Researcher: The starting design is an antibody Fv against LrpC, an HTH-type transcriptional regulator from Bacillota.

Target: MLDNTDKRILAELCKNSRITMKELGEKVHLTGQAASARVAKLEDSGVIEGYTIKVNQEKLGYPIHVMINIYTKSDYHQPYLSFVSLQEEYIMHNYKISGDCCYVLECKFPSNEILDKFLTELNEYVNYKLTIIISETTRIRQRQ

Starting design: VH: QVQLVQSGAEVKKPGESVKVSCKASGYTFTDSYIHWVRQAPGQGLEWMGWIDPDSGSTQYNEKFKGRVTITADKSTSTAYMELSSLRSEDTAVYYCARDDYLEIYWGQGTTVTVSS VL: DIQMTQSPSSLSASVGDRVTITCKASQNVSKAVAWYQQKPGKAPKLLISSFGILASGVPSRFSGSGSGTDFTLTISSLQPEDFATYFCQQLYNSPSTFGQGTKVEIK

Here is the predicted structure of the unmutated complex.
Amino acid sequence: MLDNTDKRILAELCKNSRITMKELGEKVHLTGQAASARVAKLEDSGVIEGYTIKVNQEKLGYPIHVMINIYTKSDYHQPYLSFVSLQEEYIMHNYKISGDCCYVLECKFPSNEILDKFLTELNEYVNYKLTIIISETTRIRQRQ
Amino acid sequence: QVQLVQSGAEVKKPGESVKVSCKASGYTFTDSYIHWVRQAPGQGLEWMGWIDPDSGSTQYNEKFKGRVTITADKSTSTAYMELSSLRSEDTAVYYCARDDYLEIYWGQGTTVTVSS
Amino acid sequence: DIQMTQSPSSLSASVGDRVTITCKASQNVSKAVAWYQQKPGKAPKLLISSFGILASGVPSRFSGSGSGTDFTLTISSLQPEDFATYFCQQLYNSPSTFGQGTKVEIK
Repeated sequence: MLDNTDKRILAELCKNSRITMKELGEKVHLTGQAASARVAKLEDSGVIEGYTIKVNQEKLGYPIHVMINIYTKSDYHQPYLSFVSLQEEYIMHNYKISGDCCYVLECKFPSNEILDKFLTELNEYVNYKLTIIISETTRIRQRQ
Repeated sequence: QVQLVQSGAEVKKPGESVKVSCKASGYTFTDSYIHWVRQAPGQGLEWMGWIDPDSGSTQYNEKFKGRVTITADKSTSTAYMELSSLRSEDTAVYYCARDDYLEIYWGQGTTVTVSS
Repeated sequence: DIQMTQSPSSLSASVGDRVTITCKASQNVSKAVAWYQQKPGKAPKLLISSFGILASGVPSRFSGSGSGTDFTLTISSLQPEDFATYFCQQLYNSPSTFGQGTKVEIK
């Protein structure tokens, strides 16, 4: 079970995962050693699954951001899943969803020409609806 | 490391049924389709059917429809193939195969011999 | 159902030869064709997955190409361990179907 100190540790790590254990301890009223022990426990238990970075995809050369609703042509989804596995450079997330369609695919692309080629190949396996994401208006950990 | 371990060889009489098991390990069982494929002595590979262990959805080769049943047990990560009303022509090696998108992993095979 | 027709049914070749096996689908299967090697008494082994991707641990002398209906497995320089039977499989539609097999014999 997580106590209130564990929850504060998670919140501070969400703000800055590069925080030192000394700084973390100061923020949550522990020694650095005690903070480190708690973080290790959260990692060992699987509450902390890992650490990652946010990447500005436009600055990495991928300015086109899309969500694609995937409509499989049958109950046999393997052709689609195999295609997605091959396209790792462009795939951000592939969500299996409930309802009458089967997946939502989030992608990034460097150009409309590459997007068009991707969609042409995708359509060999599935039907789709493309939505281009113009901007993100909600931010994680927004504060007043 | 992915492993598919099948049950041992079976000798059956015509008219009986056989149920072959395929225990999967080294991956999340519900993430991949399991196919069943058989091979009669000196013959090619014959697809029997697949199961999606996540949904329980199946499809069977029409040649076997009515005689084959494919099931999966999520709690034991085990797929099963049952073939009923056995005939001598059903003598074959029976394989399970996990389709991992760009990799396909085969069980070791289960020899089923149908003889009077 | 999609039929997969392999040719040749058998061939005999020498170590070092370039070997080509073809598989023709009865309808468009895009790039969703896999190739397997099977040695006597063993389970099939994946060589080439869908999209012509070389499977992990398979030597680079094996390659797969094709799209639509015509597919080719190539062994650029045949080795003694390549004596086997080779199968294609379409993974585009259910039921998933296999070619009849091609037996490769080394002289």

HC and LC denote the heavy and light chains, each numbered sequentially. How does it sit?

Modeller: Every structure and binding outcome here is a computed prediction, with no measurement behind it. The HC covers the target's loop residues Asp75 and Tyr76 and the following helix, from His77 to Leu86, while HC Asp54 forms a salt bridge with target Lys96. The LC shares that helix and reaches another carrying Glu124 and Tyr125.

Researcher: The first trial is HC W50E, in CDR-H2, where the tryptophan rests against target Asp75 and Tyr76. I can only afford variants that improve binding. Does it qualify?

Modeller: It doesn't; predicted binding goes down. The variant has no reliable pose, so its contacts are unknown. Glutamate probably suffers from giving up a broad aromatic surface and bringing negative charge near Asp75.

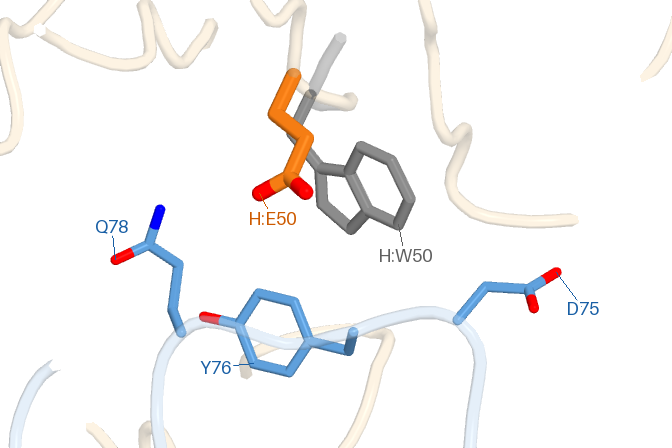
HC W50E beside target Asp75, Tyr76 and Gln78, with the old side chain gray, the new one orange and target residues blue. Here and below, any dashes link polar atoms that lie close in one sampled model; some don't hold up in repeat predictions, and the text doesn't count them.

Researcher: In CDR-H3, HC Tyr101 lies against target Gln78 and Leu81, and its backbone hydrogen-bonds to Ser82. Is HC Y101T stronger or weaker than the running best?

Modeller: Neither; it is predicted to bind about equally. Threonine touches Leu81 and Ser82 and keeps the backbone bond, which suggests the ring is dispensable.

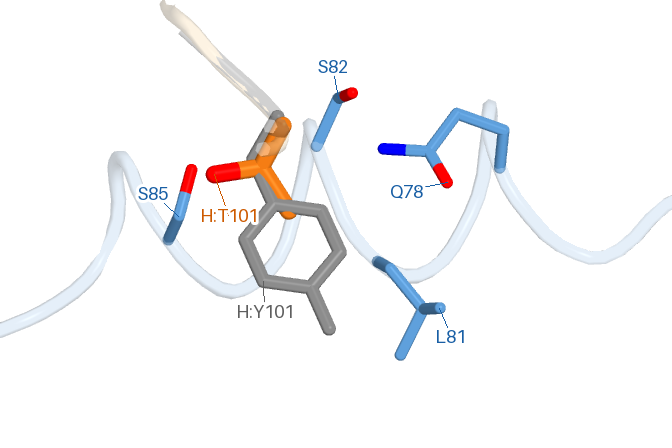
HC Y101T with target Gln78, Leu81, Ser82 and Ser85.

Researcher: Take LC I53V/Y92L. Ile53, in CDR-L2, contacts target Leu86. Tyr92, in CDR-L3, leans on target Tyr125 and hydrogen-bonds to the backbone of Glu124. Would this variant outcompete the running best?

Modeller: Yes, the prediction is that it would, and it becomes the running best. Val53 still meets Leu86, while Leu92 gives up the hydrogen bond and sits against Pro79 and Tyr125. HC Asp99 gains a hydrogen bond to target Tyr76, and HC Leu102 reaches Ser82. LC Ser30 trades its bond to Tyr125 for contact with Glu124, and LC Ser94 leaves Tyr76. Leucine may suit the nonpolar proline and tyrosine rings, but the substitutions arrive together, so neither can take the credit.

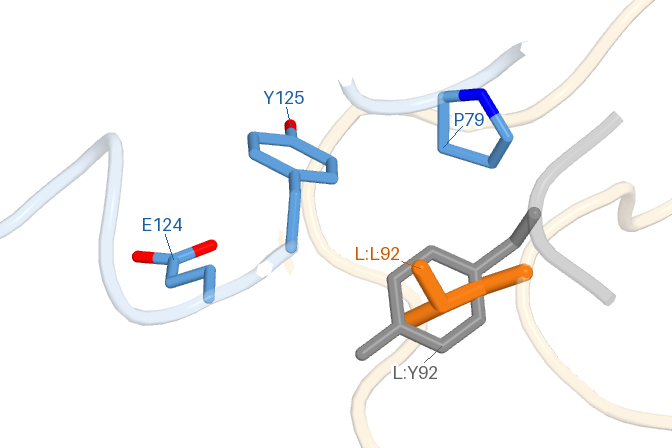
LC Y92L with target Pro79, Glu124 and Tyr125.

Researcher: HC Asp99, in CDR-H3, now touches target Tyr76 and Gln78, hydrogen-bonding to the former and, through backbone, to the latter. Is HC D99A better, worse or equivalent?

Modeller: Much worse, by the prediction, and no dependable pose emerges. Alanine has no side-chain group to hydrogen-bond with Tyr76, a likely cause of the drop.

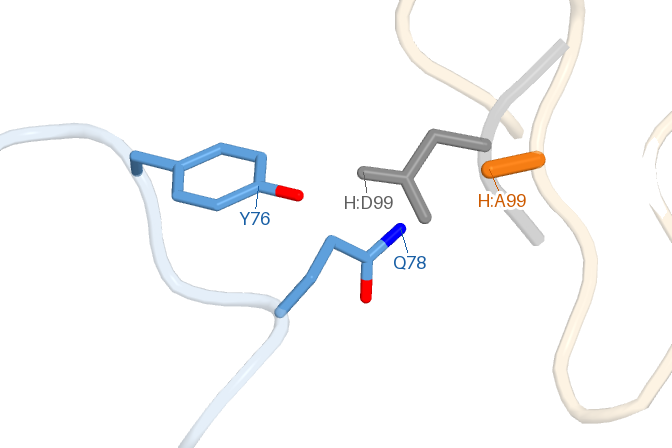
HC D99A laid onto the earlier design's pose, with target Tyr76 and Gln78.

Researcher: LC Ala32, in CDR-L1, only grazes target Tyr125. Do you rate LC A32V positive, negative or null for affinity?

Modeller: Strongly positive in the model, so it joins the running best. Valine nestles against both Pro79 and Tyr125, although LC Lys31 loses a backbone hydrogen bond to Tyr125. The added methyl groups probably fill space that alanine leaves open, burying nonpolar surface on both target helices.

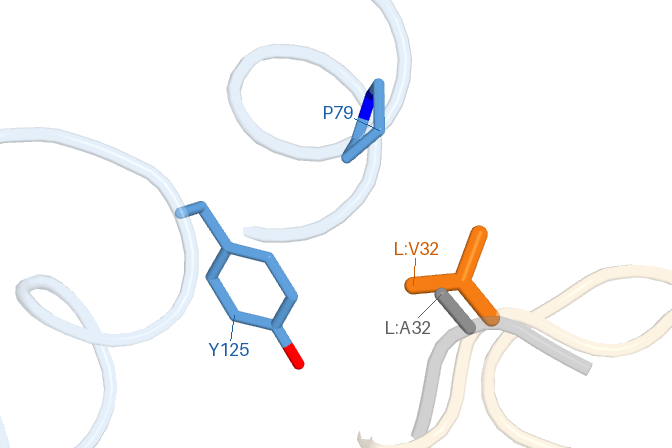
LC A32V with target Pro79 and Tyr125.

Researcher: In CDR-H1, HC Tyr33 hydrogen-bonds to the backbone of target Asp75 and His77 and presses against Tyr76 and Gln78. Is HC Y33H expected to enhance or reduce affinity?

Modeller: It is expected to reduce it sharply. Histidine stays against Tyr76 and hydrogen-bonds to Gln78, but the bonds to the target backbone disappear. HC Asp99 also loses its backbone bond to Gln78, and HC Tyr101 shifts contact from Ser85 to Ser82. The shorter histidine presumably cannot reach where the tyrosine hydroxyl does.

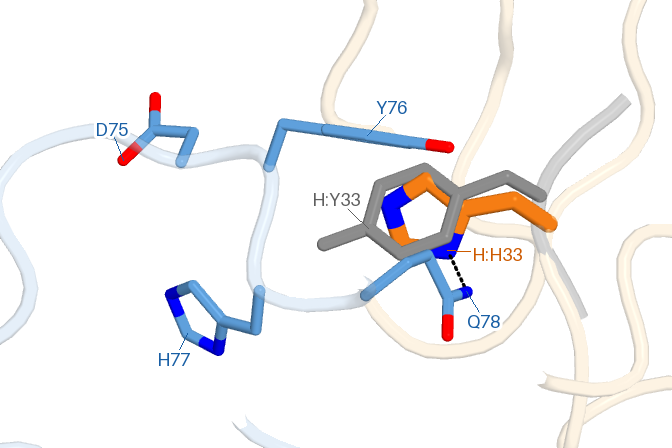
HC Y33H with target Asp75, Tyr76, His77 and Gln78.

Researcher: LC Phe51, in CDR-L2, sits among target Ser82, Phe83, Leu86 and Tyr125. Does LC F51L earn a place in a budget reserved for improved binders?

Modeller: It doesn't; predicted binding falls steeply, with no trustworthy pose to inspect. Leucine is also hydrophobic, so I infer that this patch between the helices needs the size or flat face of an aromatic ring.

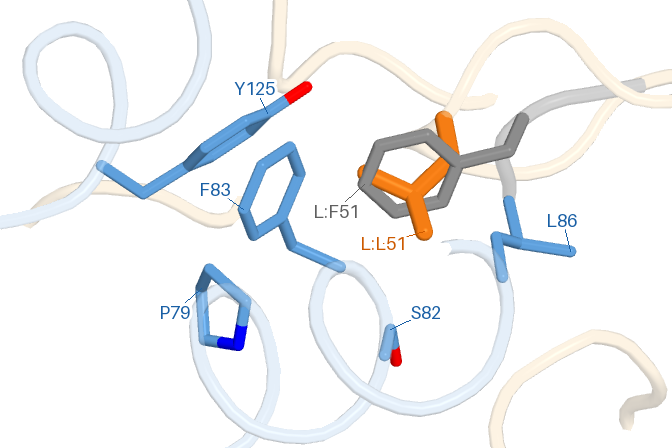
LC F51L with target Pro79, Ser82, Phe83, Leu86 and Tyr125.

Researcher: HC Tyr101 currently contacts target Leu81 and Ser85, with backbone hydrogen bonds to Gln78 and Ser82. Which describes HC Y101E better, stronger or weaker than the running best?

Modeller: Neither; computed binding is about level. Glutamate retains the Leu81 contact and the backbone bond to Ser82, without the others. Tolerating a charge suggests the side chain is partly exposed to solvent.

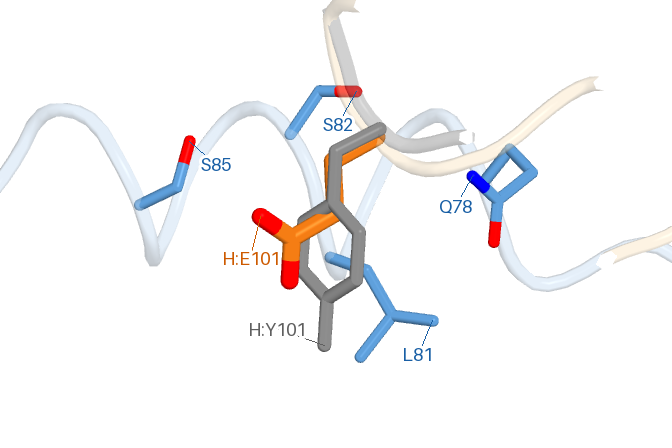
HC Y101E with target Gln78, Leu81, Ser82 and Ser85.

Researcher: LC Leu91, in CDR-L3, just brushes target Tyr76 and Pro79. Would LC L91V outcompete the running best?

Modeller: No, it is predicted to lose. Valine brushes the same residues, while HC Asp99 no longer packs against Tyr76. The direct contacts explain little, though leucine may help support the neighboring HC loop.

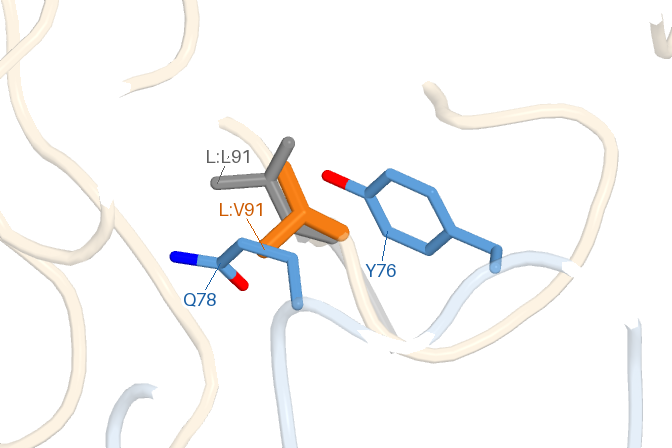
LC L91V with target Tyr76 and Gln78.

Researcher: Evaluate HC Y101L, replacing the tyrosine that lies on target Leu81 and Ser85 and bonds through its backbone to Gln78 and Ser82. Better, worse or equivalent?

Modeller: Roughly equivalent, as modelled. Like threonine and glutamate, leucine keeps the Leu81 contact and the backbone bond to Ser82. Such different side chains faring alike suggests this position contributes mainly through its backbone.

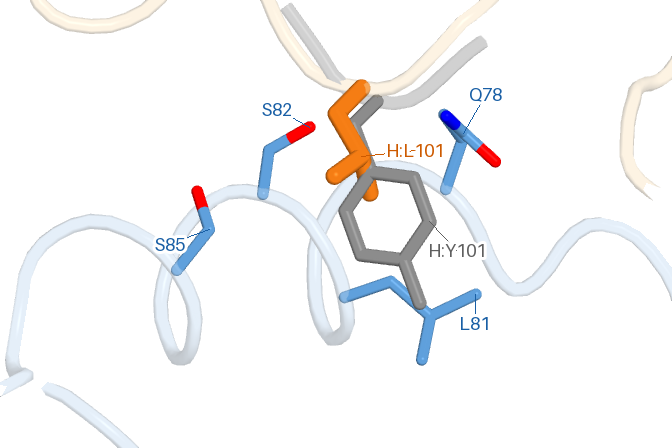
HC Y101L with target Gln78, Leu81, Ser82 and Ser85.

Researcher: HC D99S changes the aspartate that touches and hydrogen-bonds to target Tyr76 and Gln78. Positive, negative or null for affinity?

Modeller: Heavily negative, the model predicts. Serine hardly reaches either residue. HC Tyr33 also loses contact with Gln78, HC Leu102 with Ser82 and LC Val32 with Pro79, though LC Ser30 regains its bond to Tyr125. A short hydroxyl side chain apparently cannot replace the carboxylate, and the surrounding packing loosens.

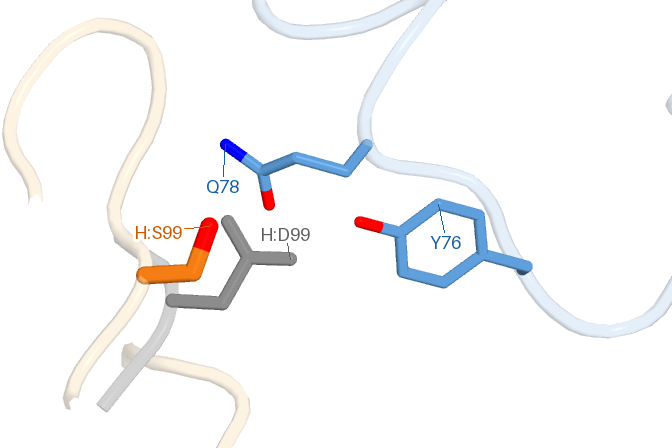
HC D99S with target Tyr76 and Gln78.

Researcher: HC Trp50 still rests on target Asp75 and Tyr76. Should HC W50Y enhance or reduce affinity?

Modeller: It is expected to reduce it. Tyrosine holds on to Tyr76 but loses Asp75. Since glutamate also does worse, tryptophan's larger ring system seems to matter for covering this loop.

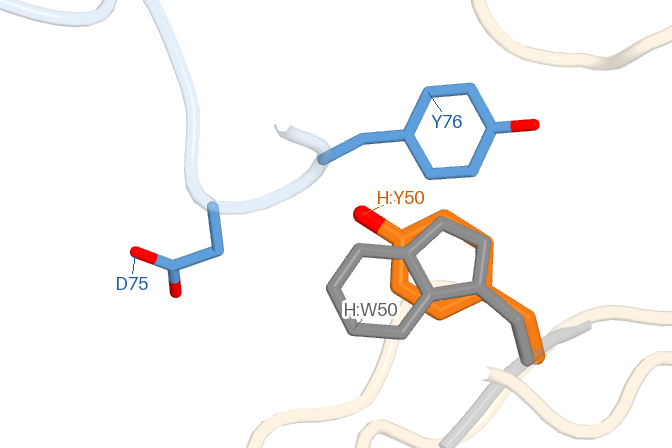
HC W50Y with target Asp75 and Tyr76.

Researcher: HC Asp100, in CDR-H3, makes only glancing contact with target Gln78. If I pay only for better binding, does HC D100Y qualify?

Modeller: It qualifies; predicted binding goes up, making this the running best. Tyrosine also only skims Gln78, so the contacts don't explain the gain. Removing a charge or steadying the loop might help, but that is conjecture.

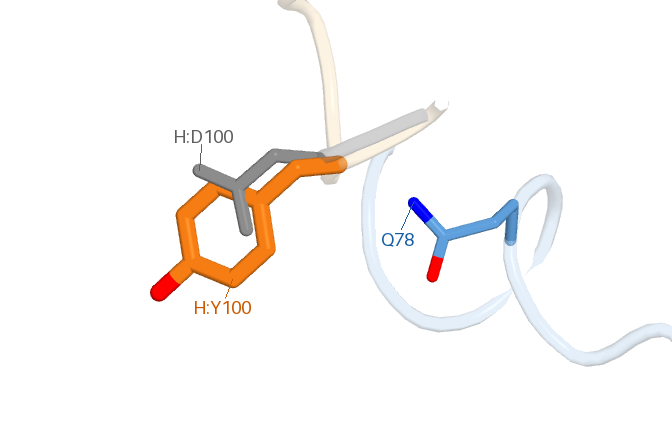
HC D100Y with target Gln78.

Researcher: In this design HC Asp99 lies against target Tyr76 and hydrogen-bonds to it. Is HC D99T stronger or weaker than the running best?

Modeller: Weaker, according to the prediction. Threonine scarcely touches Tyr76 or Gln78. HC His35 picks up a hydrogen bond to Tyr76 and HC Tyr101 a backbone bond to Gln78, evidently without making up the loss. Together with alanine and serine, this points to a need for aspartate's reach and carboxylate.

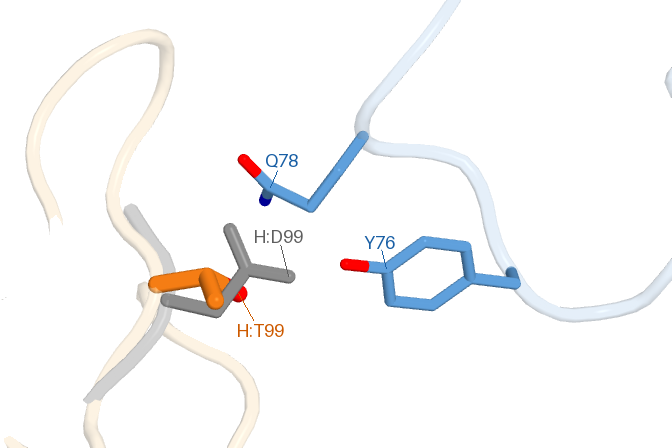
HC D99T with target Tyr76 and Gln78.

Researcher: Which design is best overall?

Modeller: The one carrying LC A32V/I53V/Y92L and HC D100Y. It is predicted to bind far better than the start, with moderate confidence in its interface.

Final design: VH: QVQLVQSGAEVKKPGESVKVSCKASGYTFTDSYIHWVRQAPGQGLEWMGWIDPDSGSTQYNEKFKGRVTITADKSTSTAYMELSSLRSEDTAVYYCARDYYLEIYWGQGTTVTVSS VL: DIQMTQSPSSLSASVGDRVTITCKASQNVSKVVAWYQQKPGKAPKLLISSFGVLASGVPSRFSGSGSGTDFTLTISSLQPEDFATYFCQQLLNSPSTFGQGTKVEIK

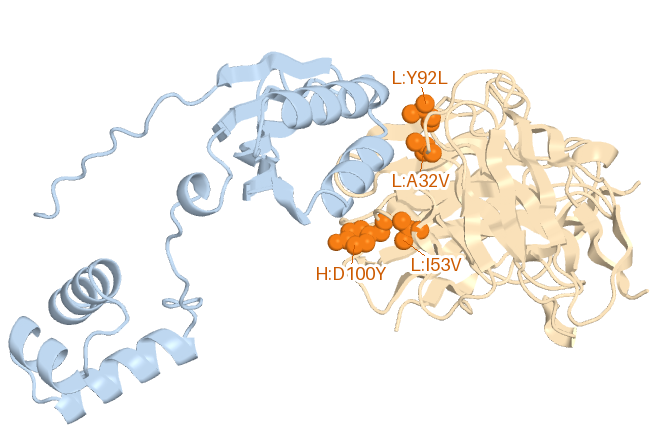
The whole final complex, with the target pale blue, the binder pale orange and side chains that differ from the start as orange spheres.

Researcher: What does this target want from a binder?

Modeller: Around the target's Asp75 to Gln78, the predictions favor tyrosine at HC 33 to bond with the backbone, tryptophan at HC 50 for broad cover and aspartate at HC 99 to bond with Tyr76. Across Pro79, Phe83, Leu86 and Tyr125, they favor nonpolar packing from phenylalanine at LC 51 and valine at LC 32, with LC Val53 and Leu92 supported only as a pair. HC 101 accepts varied side chains, all keeping the backbone bond to Ser82. Tyrosine at HC 100 and leucine at LC 91 are preferred despite little direct contact.

The predictions argue against shrinking the aromatics at HC 33, HC 50 and LC 51, shortening LC Leu91, or exchanging HC Asp99 for a small neutral residue.